The target is an AsnC family transcriptional regulator from Phyllobacteriaceae: MKTVFVQLQCVPGQTYAVADELYEREVASELYSTSGDYDLMMKIYIEDDVDIGKFINENVANVPGIVRSLTTLTFKAF

The starting binder is an antibody Fv, made of VH and VL: VH: QVQLVQSGAEVKKPGASVKVSCKAFGYTFTDHYMHWVRQAPGQGLEWVGWISPSTGRIRYAQKFQGRVTMTRDTSISTAYMELSRLRSDDTAVYYCARTSIFLLGGIISWGQGTMVTVSS VL: DIQMTQSPSSVSASVGDRVTIACQASQYSRGYYNWYQQRPGKAPQLLIYAISKLHSGVPSRFSGSGSGTDFTLTINSLQPEDFATYYCQQRKKGVYTFGGGTKLEIK

Structure prediction before any mutation:
């Protein structure tokens, strides 16, 4: 399993609707509302043989209400 | 301390409706999904559905579709489950339950349960 | 339309024994498998989430494992407080499905 973090900027007023859809889709292990330039922070576990970019495009990027996303790959957990 | 306090036991006749309440304490009510799970006497756990407290979005188990309504009042941190057209096999303890902040995580906080008895 | 088949439906064991409880899902779900313990007269409590991760405060004698649609809960060196009913649970497409339960009895 690879750990990936995704930050999501949402259409104003649609952050919780986006969160509900992601909750239903079985995408993230953790999902937080956040301050700053992004509205949601999502932690995802992805199988080692899965294309991360394709996974995000197919399971996250097409959720209505997302303006943009930032994907952060990880190398080591402490 | 996180606590979910449910309304008291109910005795109903077939064909009636019941509405169970669940008041949340010790956490931000709108940050966690609320589930309803029932357990008939001597039987296993049966998921009824969930509600998003922030938006009111719902998901019901197919078995209860058309008979269950889940609502909430965020001003008093309270969730509700109403089950209509009751029949004897609806006799069960009904639990409200909060999910983990981890989406893969399970249901971590449970109410004390509300016994609903449906008898003629 | 998901089914969770849990076996055995009951098991008798002694303190100190190792017990394994099996659960099989009718459909694959990526890592969304949990285990609960329910003592008589009490609400269920989470033991294991995400297949194998121990919930806070759960003793290390509990472990979860599995892949695909086949999942197990193992209790090493049973203690008197472990005699309870155990439920597996899957989450898929926003639907939660419990297994039928396994009653673990002393002797």
């Amino acid at each position: 399993m690879k750990t990936v973090f995704v930050q999501l900027q949402c259409v104003p007023g649609q952050t919780y609707a986006v969160a509900d859809e992601l909750y239903e889709r079985e995408v993230a292990s953790e999902l937080y509302s956040t301050s700053g330039d992004y509205d949601l922070m999502m932690k995802i576990y992805i199988e080692d043989d899965v294309d991360i970019g394709k996974f995000i495009n197919e399971n996250v990027a097409n959720v209505p209400g997302i303006v943009r996303s930032l994907t952060t790959l990880t190398f080591k957990a402490f | 301390q996180v606590q979910l306090v449910q309304s008291g036991a109910e005795v109903k006749k077939p064909g009636a409706s019941v509405k169970v309440s669940c008041k949340a304490f010790g956490y931000t009510f709108t940050d966690h999904y609320m589930h309803w799970v029932r357990q008939a006497p001597g039987q296993g756990l049966e998921w009824v559905g969930w509600i998003s407290p922030s938006t009111g979005r719902i998901r019901y188990a197919q078995k209860f579709q058309g008979r269950v309504t889940m609502t909430r009042d965020t001003s008093i941190s309270t969730a509700y489950m109403e089950l209509s057209r009751l029949r004897s096999d609806d006799t069960a303890v009904y639990y409200c339950a909060r999910t983990s902040i981890f989406l893969l995580g399970g249901i971590i906080s449970w109410g004390q349960g509300t016994m609903v008895t449906v008898s003629s | 339309d998901i089914q969770m088949t849990q076996s055995p439906s009951s098991v008798s064991a002694s303190v100190g024994d190792r017990v394994t409880i099996a659960c099989q899902a009718s459909q694959y779900s990526r890592g969304y498998y949990n285990w609960y313990q329910q003592r008589p007269g009490k609400a269920p409590q989470l033991l294991i989430y995400a297949i194998s991760k121990l919930h806070s405060g759960v003793p290390s004698r509990f472990s979860g494992s599995g892949s695909g649609t086949d999942f197990t809960l193992t209790i090493n060196s049973l203690q008197p407080e472990d005699f309870a009913t155990y439920y597996c649970q899957q989450r898929k497409k926003g639907v939660y499905t419990f297994g039928g339960g396994t009653k673990l009895e002393i002797k």

The site runs from a target helix bearing Tyr16, Asp20, Tyr23 and Glu24, through the loop from Glu26 to Ala28, onto strands that include Ser29 and Tyr45. It combines acidic side chains, nonpolar surface and exposed backbone.

Binder residues are marked VH or VL, and unmarked residues belong to the target. Numbering is sequential along each chain. Each step is compared with the parent, the best design so far. All structures and outcomes reflect a computational view of the interface, and none is a laboratory measurement.

## Step 1: VH Leu104

Arginine in place of VH Leu104 is predicted to weaken binding greatly. The leucine rests against Ser29 and Tyr45, and its backbone hydrogen-bonds to that of Ser29. The arginine cannot be placed reliably, so a poor fit for its long, charged side chain is only an inference.

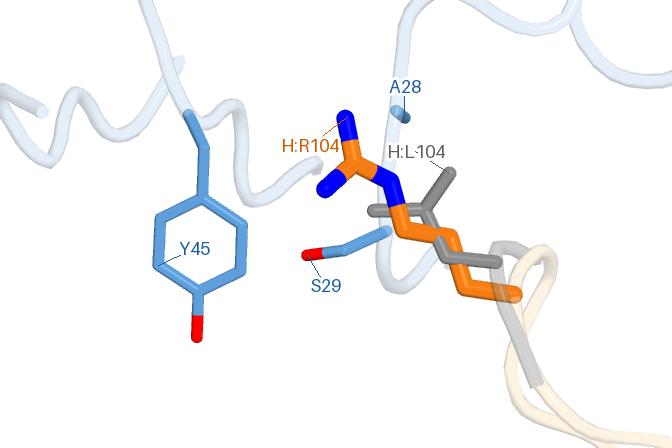
Arginine (orange) replaces VH Leu104 (gray) near the target's Ala28, Ser29 and Tyr45 (blue). Here and below, any dashes link polar atoms that lie close in one sampled model; only those that persist from model to model count as bonds in the text.

## Step 2: VL Tyr32

Aspartate in place of VL Tyr32 is a predicted loss. The tyrosine lies against Glu26 and hydrogen-bonds to the Val27 backbone. The aspartate's position is uncertain, but a short acid may lack the reach and be repelled by Glu26.

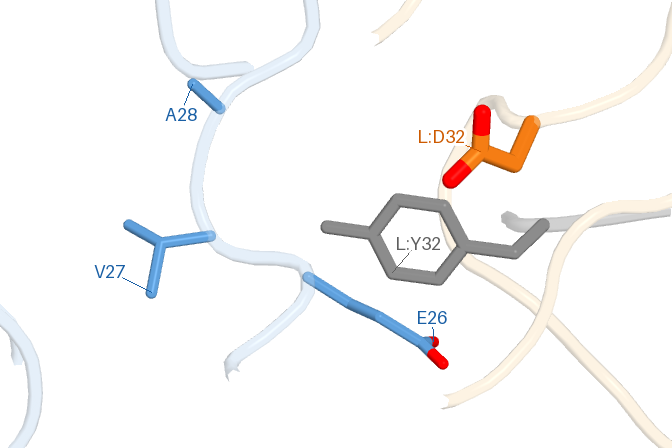
Aspartate replaces VL Tyr32 near Glu26, Val27 and Ala28.

## Step 3: VL Tyr96

Phenylalanine in place of VL Tyr96 is predicted to strengthen binding greatly. Removing the hydroxyl ends a hydrogen bond to Tyr23, which the ring now only grazes. Elsewhere, VH Phe102 leaves Glu30 to meet Tyr16 and form a backbone hydrogen bond with Leu31, while VH His35 and VH Ser52 lose hydrogen bonds. The benefit may come from this wider resettling of the interface. The variant becomes the parent.

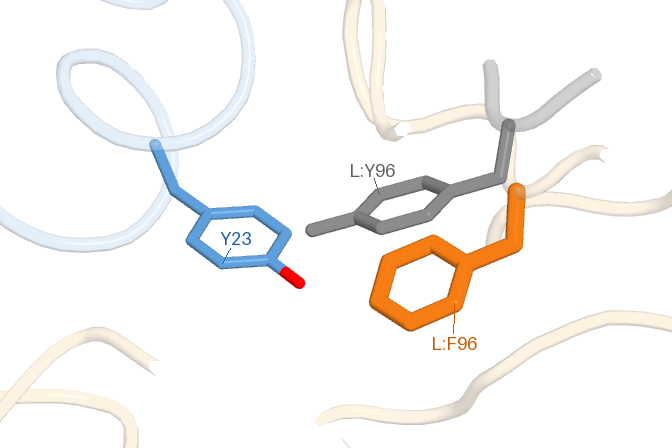
Phenylalanine replaces VL Tyr96 beside Tyr23.

## Step 4: VH Ser52

Tyrosine in place of VH Ser52 is predicted to improve binding. The serine hardly reaches Asp20, whereas the ring lies against it. VH Tyr33 also gains a hydrogen bond to Glu24, and VH Arg57 a salt bridge to Asp20. Closer engagement of these acids plausibly outweighs contacts lost at Tyr16 and Tyr23. The mutation is carried forward.

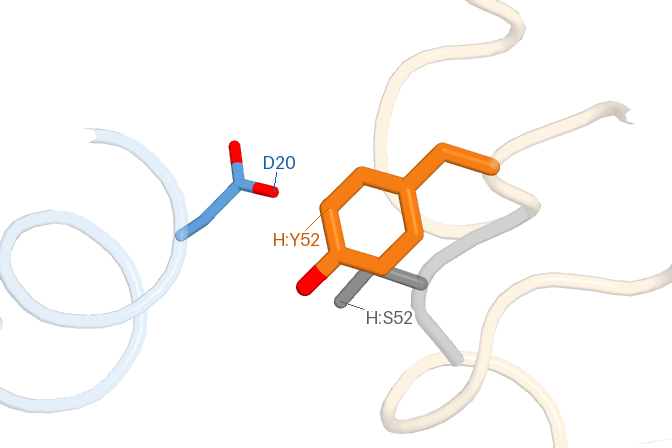
Tyrosine replaces VH Ser52 beside Asp20.

## Step 5: VL Phe96

Methionine in place of VL Phe96 is predicted to be harmless. The ring only brushes Tyr23, and methionine makes no lasting target contact, suggesting that the ring itself contributes little. With no clear gain, the parent stays.

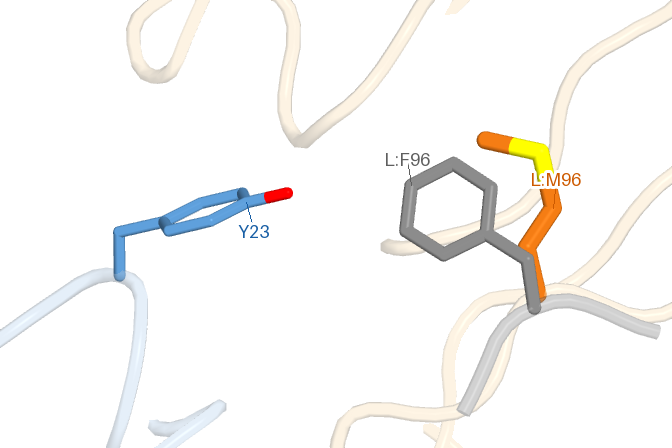
Methionine replaces VL Phe96 near Tyr23.

## Step 6: VH Phe102

Tryptophan in place of VH Phe102 leaves predicted binding about the same. Both rings sit among Tyr16, Ala19, Leu31, Tyr32, Ser33 and Leu40. This largely nonpolar patch seems to accept a bigger aromatic without rewarding it, and phenylalanine is retained.

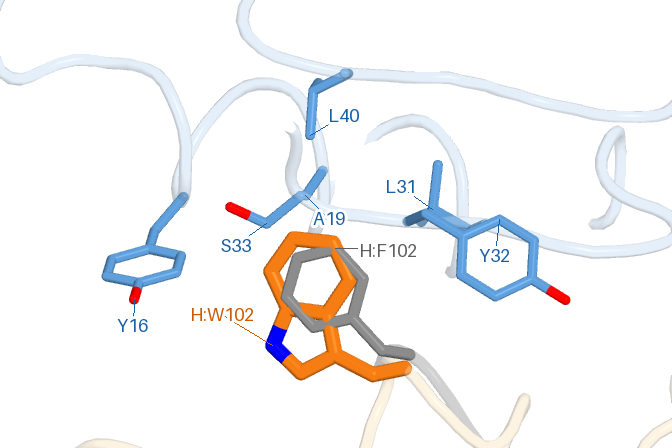
Tryptophan replaces VH Phe102 among Tyr16, Ala19, Leu31, Tyr32, Ser33 and Leu40.

## Step 7: VH Tyr33

Phenylalanine in place of VH Tyr33 is predicted to impair binding. The ring still meets Tyr23, but the hydrogen bonds to Asp20 and Glu24 disappear. Unlike the hydroxyl removed in step 3, this one appears useful, probably because carboxylates are good hydrogen-bond acceptors.

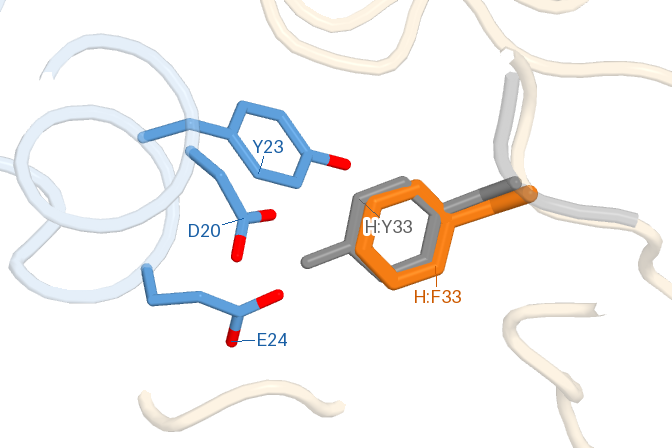
Phenylalanine replaces VH Tyr33 near Asp20, Tyr23 and Glu24.

## Step 8: VL Arg30

Tyrosine in place of VL Arg30 is predicted to be harmful. The arginine extends along Val27, Ala28, Ile44 and Phe55 and hydrogen-bonds to the Tyr45 backbone. Tyrosine merely skims Glu26, perhaps because a rigid ring cannot follow the same path.

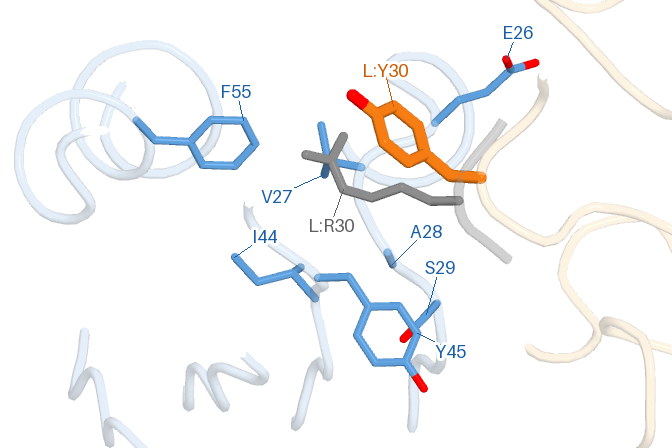
Tyrosine replaces VL Arg30, with Glu26, Val27, Tyr45 and Phe55 in view.

## Step 9: VL Arg30

Methionine in place of VL Arg30 brings a predicted loss. Of the arginine's contacts, it keeps only Val27. Flexibility alone seems insufficient without arginine's length and hydrogen-bonding tip.

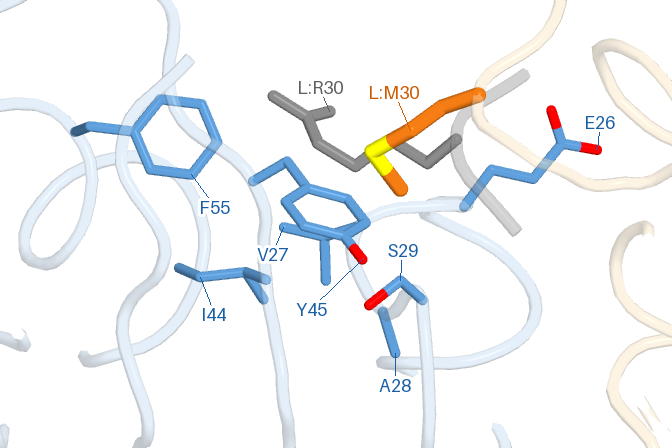
Methionine replaces VL Arg30, with Val27, Ala28, Ile44 and Tyr45 in view.

## Step 10: VL Arg91

Serine in place of VL Arg91 is predicted to impair binding severely. The arginine hydrogen-bonds to the side chain and backbone of Tyr23 and forms salt bridges with Glu24 and Glu26. Short, neutral serine retains only a faint contact with Glu26, which probably leaves this acidic stretch without its main partner.

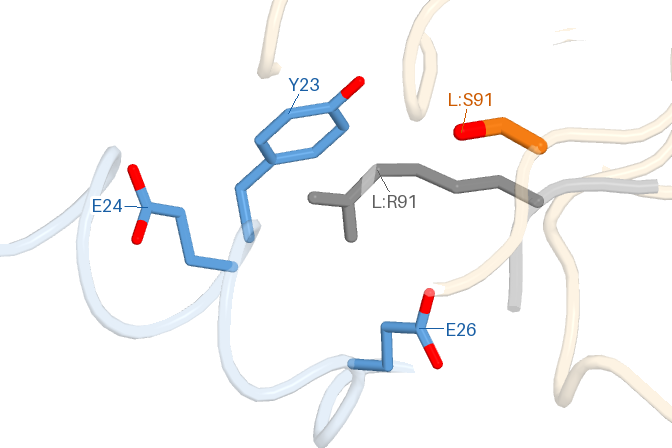
Serine replaces VL Arg91 near Tyr23, Glu24 and Glu26.

## Step 11: VL Gly31

Histidine in place of VL Gly31 is predicted to weaken binding. Histidine hydrogen-bonds to Ser29 and touches Tyr45, but the glycine's backbone hydrogen bond with Ala28 is lost, and VL Arg30 leaves Ala28 and Ile44. A side chain here may keep the binder's loop from approaching closely.

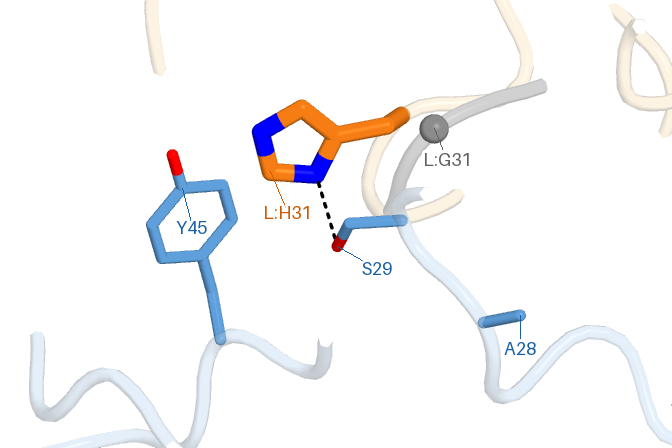
Histidine replaces VL Gly31 near Ala28, Ser29 and Tyr45.

## Step 12: VH Leu104

Lysine in place of VH Leu104 is a large predicted loss. Leucine's close fit against Ala28 and Ser29 gives way to hydrogen bonds with their backbone, and VH Phe102 loses Leu31, Tyr32 and Ser33. Together with step 1, this suggests that long, positive side chains here disturb the seating of the VH loop.

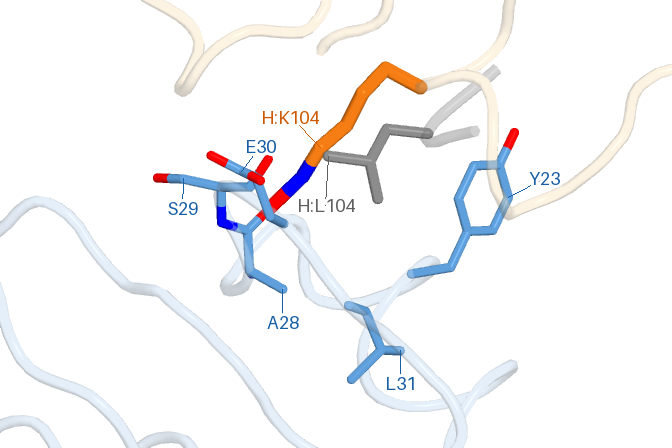
Lysine replaces VH Leu104 near Ala28, Ser29, Glu30 and Leu31.

## Step 13: VH Ile101

Methionine in place of VH Ile101 is predicted to be harmful. Both touch Ala19, Asp20 and Tyr23, so their own contacts do not explain the result. Elsewhere, VL Arg91 loses some contact with Glu24.

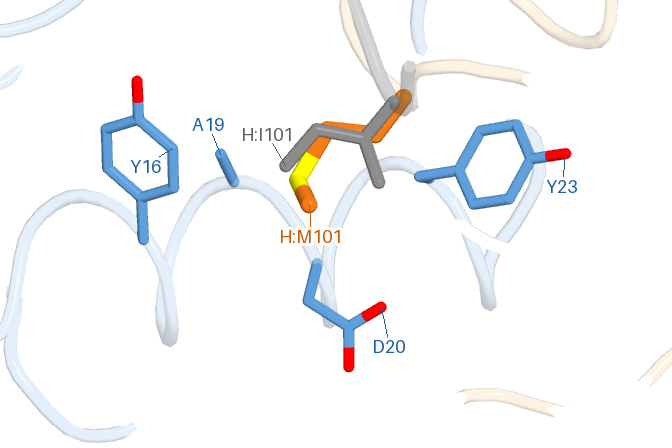
Methionine replaces VH Ile101 near Tyr16, Ala19, Asp20 and Tyr23.

## Step 14: VH Tyr33

With arginine in place of VH Tyr33, binding is predicted to weaken. The hydrogen bonds to Asp20 and Glu24 become salt bridges, but VH Phe102 loses Ala19, and both VH Leu104 and VL Arg30 lose Ala28. Matching the charge seems not to repay the poorer fit elsewhere.

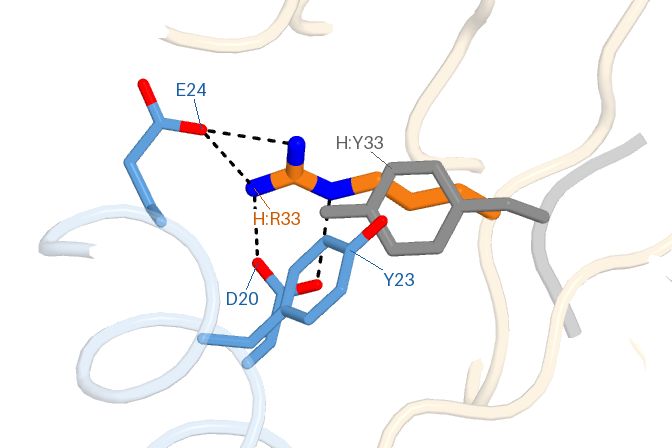
Arginine replaces VH Tyr33 near Asp20, Tyr23 and Glu24.

## Step 15: VH Ser100

Aspartate in place of VH Ser100 is predicted to be helpful. Neither residue makes a persistent contact with the target, so the contacts offer no explanation, although an effect on loop shape is possible. The mutation joins the parent.

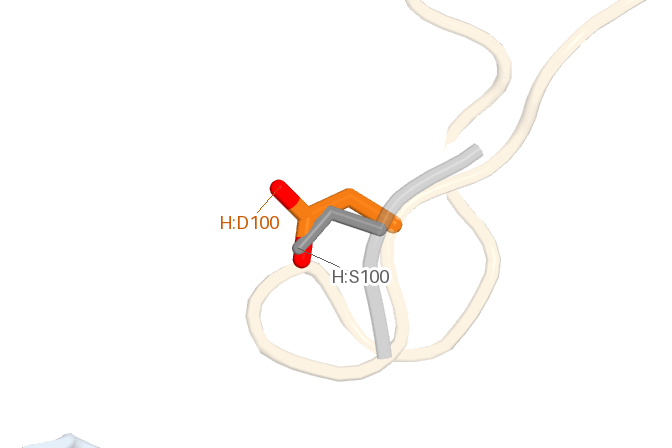
Aspartate replaces VH Ser100, with no target residue close enough to show.

## Step 16: VL Arg91

Aspartate in place of VL Arg91 is predicted to impair binding. It still touches and hydrogen-bonds to Tyr23, but the salt bridges to Glu24 and Glu26 vanish, as does the bond to the Tyr23 backbone. As with serine, the missing reach and positive charge are likely causes.

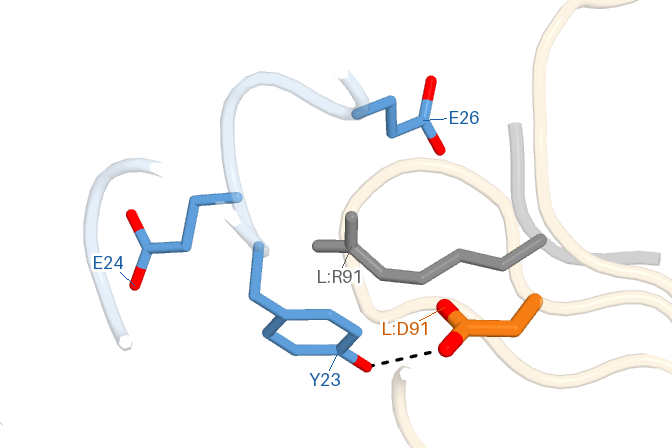
Aspartate replaces VL Arg91 near Tyr23, Glu24 and Glu26.

## Step 17: VL Gly31

Phenylalanine in place of VL Gly31 is predicted to weaken binding sharply. Glycine sits lightly against Ala28 and Ser29. The ring presses on Ser29 and Tyr45, while VL Arg30 loses Phe55 and its salt bridge to Glu47. Like histidine, it appears to gain contacts at its neighbor's expense.

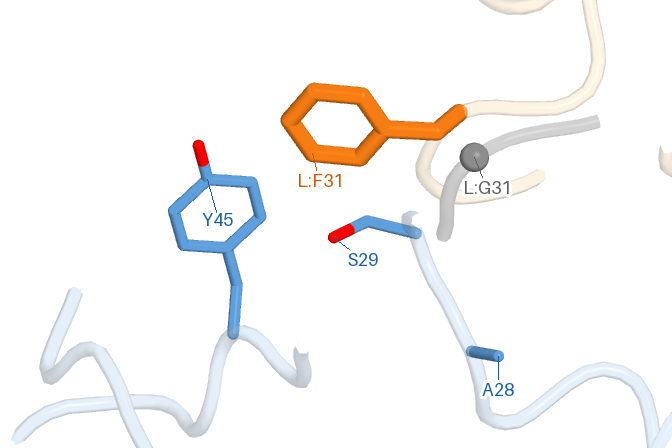
Phenylalanine replaces VL Gly31 near Ala28, Ser29 and Tyr45.

## What the predictions favor

The best design overall is that of step 15, with phenylalanine in place of VL Tyr96, tyrosine in place of VH Ser52 and aspartate in place of VH Ser100. Its interface is modelled with confidence, and it is a large predicted gain over the start.

Its sequence is: VH: QVQLVQSGAEVKKPGASVKVSCKAFGYTFTDHYMHWVRQAPGQGLEWVGWIYPSTGRIRYAQKFQGRVTMTRDTSISTAYMELSRLRSDDTAVYYCARTDIFLLGGIISWGQGTMVTVSS VL: DIQMTQSPSSVSASVGDRVTIACQASQYSRGYYNWYQQRPGKAPQLLIYAISKLHSGVPSRFSGSGSGTDFTLTINSLQPEDFATYYCQQRKKGVFTFGGGTKLEIK

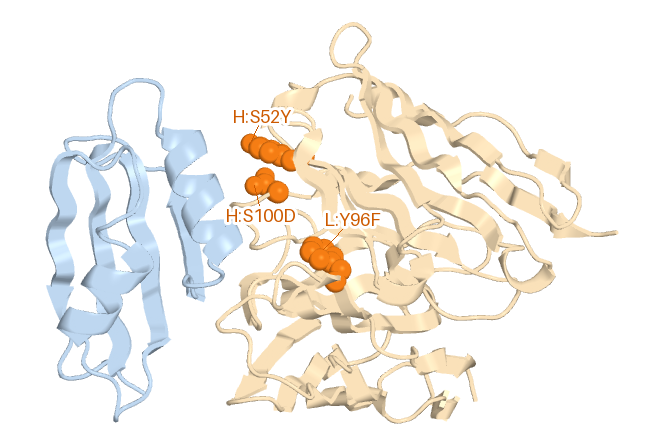
The final complex shows the target in pale blue and the binder in pale orange, with the mutated side chains as orange spheres.

Along the acidic helix and loop, the predictions favor well-placed hydrogen-bond donors and positive charges. VL Arg91 engages Tyr23, Glu24 and Glu26, while VH Tyr33 and VH Arg57 (never varied here) meet Asp20 and Glu24. VL Arg30 supplies the long reach to Tyr45, Glu47 and Phe55.

Close packing carries much of the rest. The predictions favor tyrosine at VH 52 and isoleucine at VH 101 against the helix, phenylalanine or tryptophan at VH 102 between helix and strands, and leucine at VH 104 beside Ala28 and Ser29. Positions with little direct contact matter too, with phenylalanine or methionine preferred at VL 96 and aspartate at VH 100.

They disfavor long, positive side chains at VH 104, bulk in place of VL Gly31, tyrosine at VL 96, and the loss of VH Tyr33, VL Arg30 or VL Arg91. A new contact is best judged together with the neighboring contacts it displaces.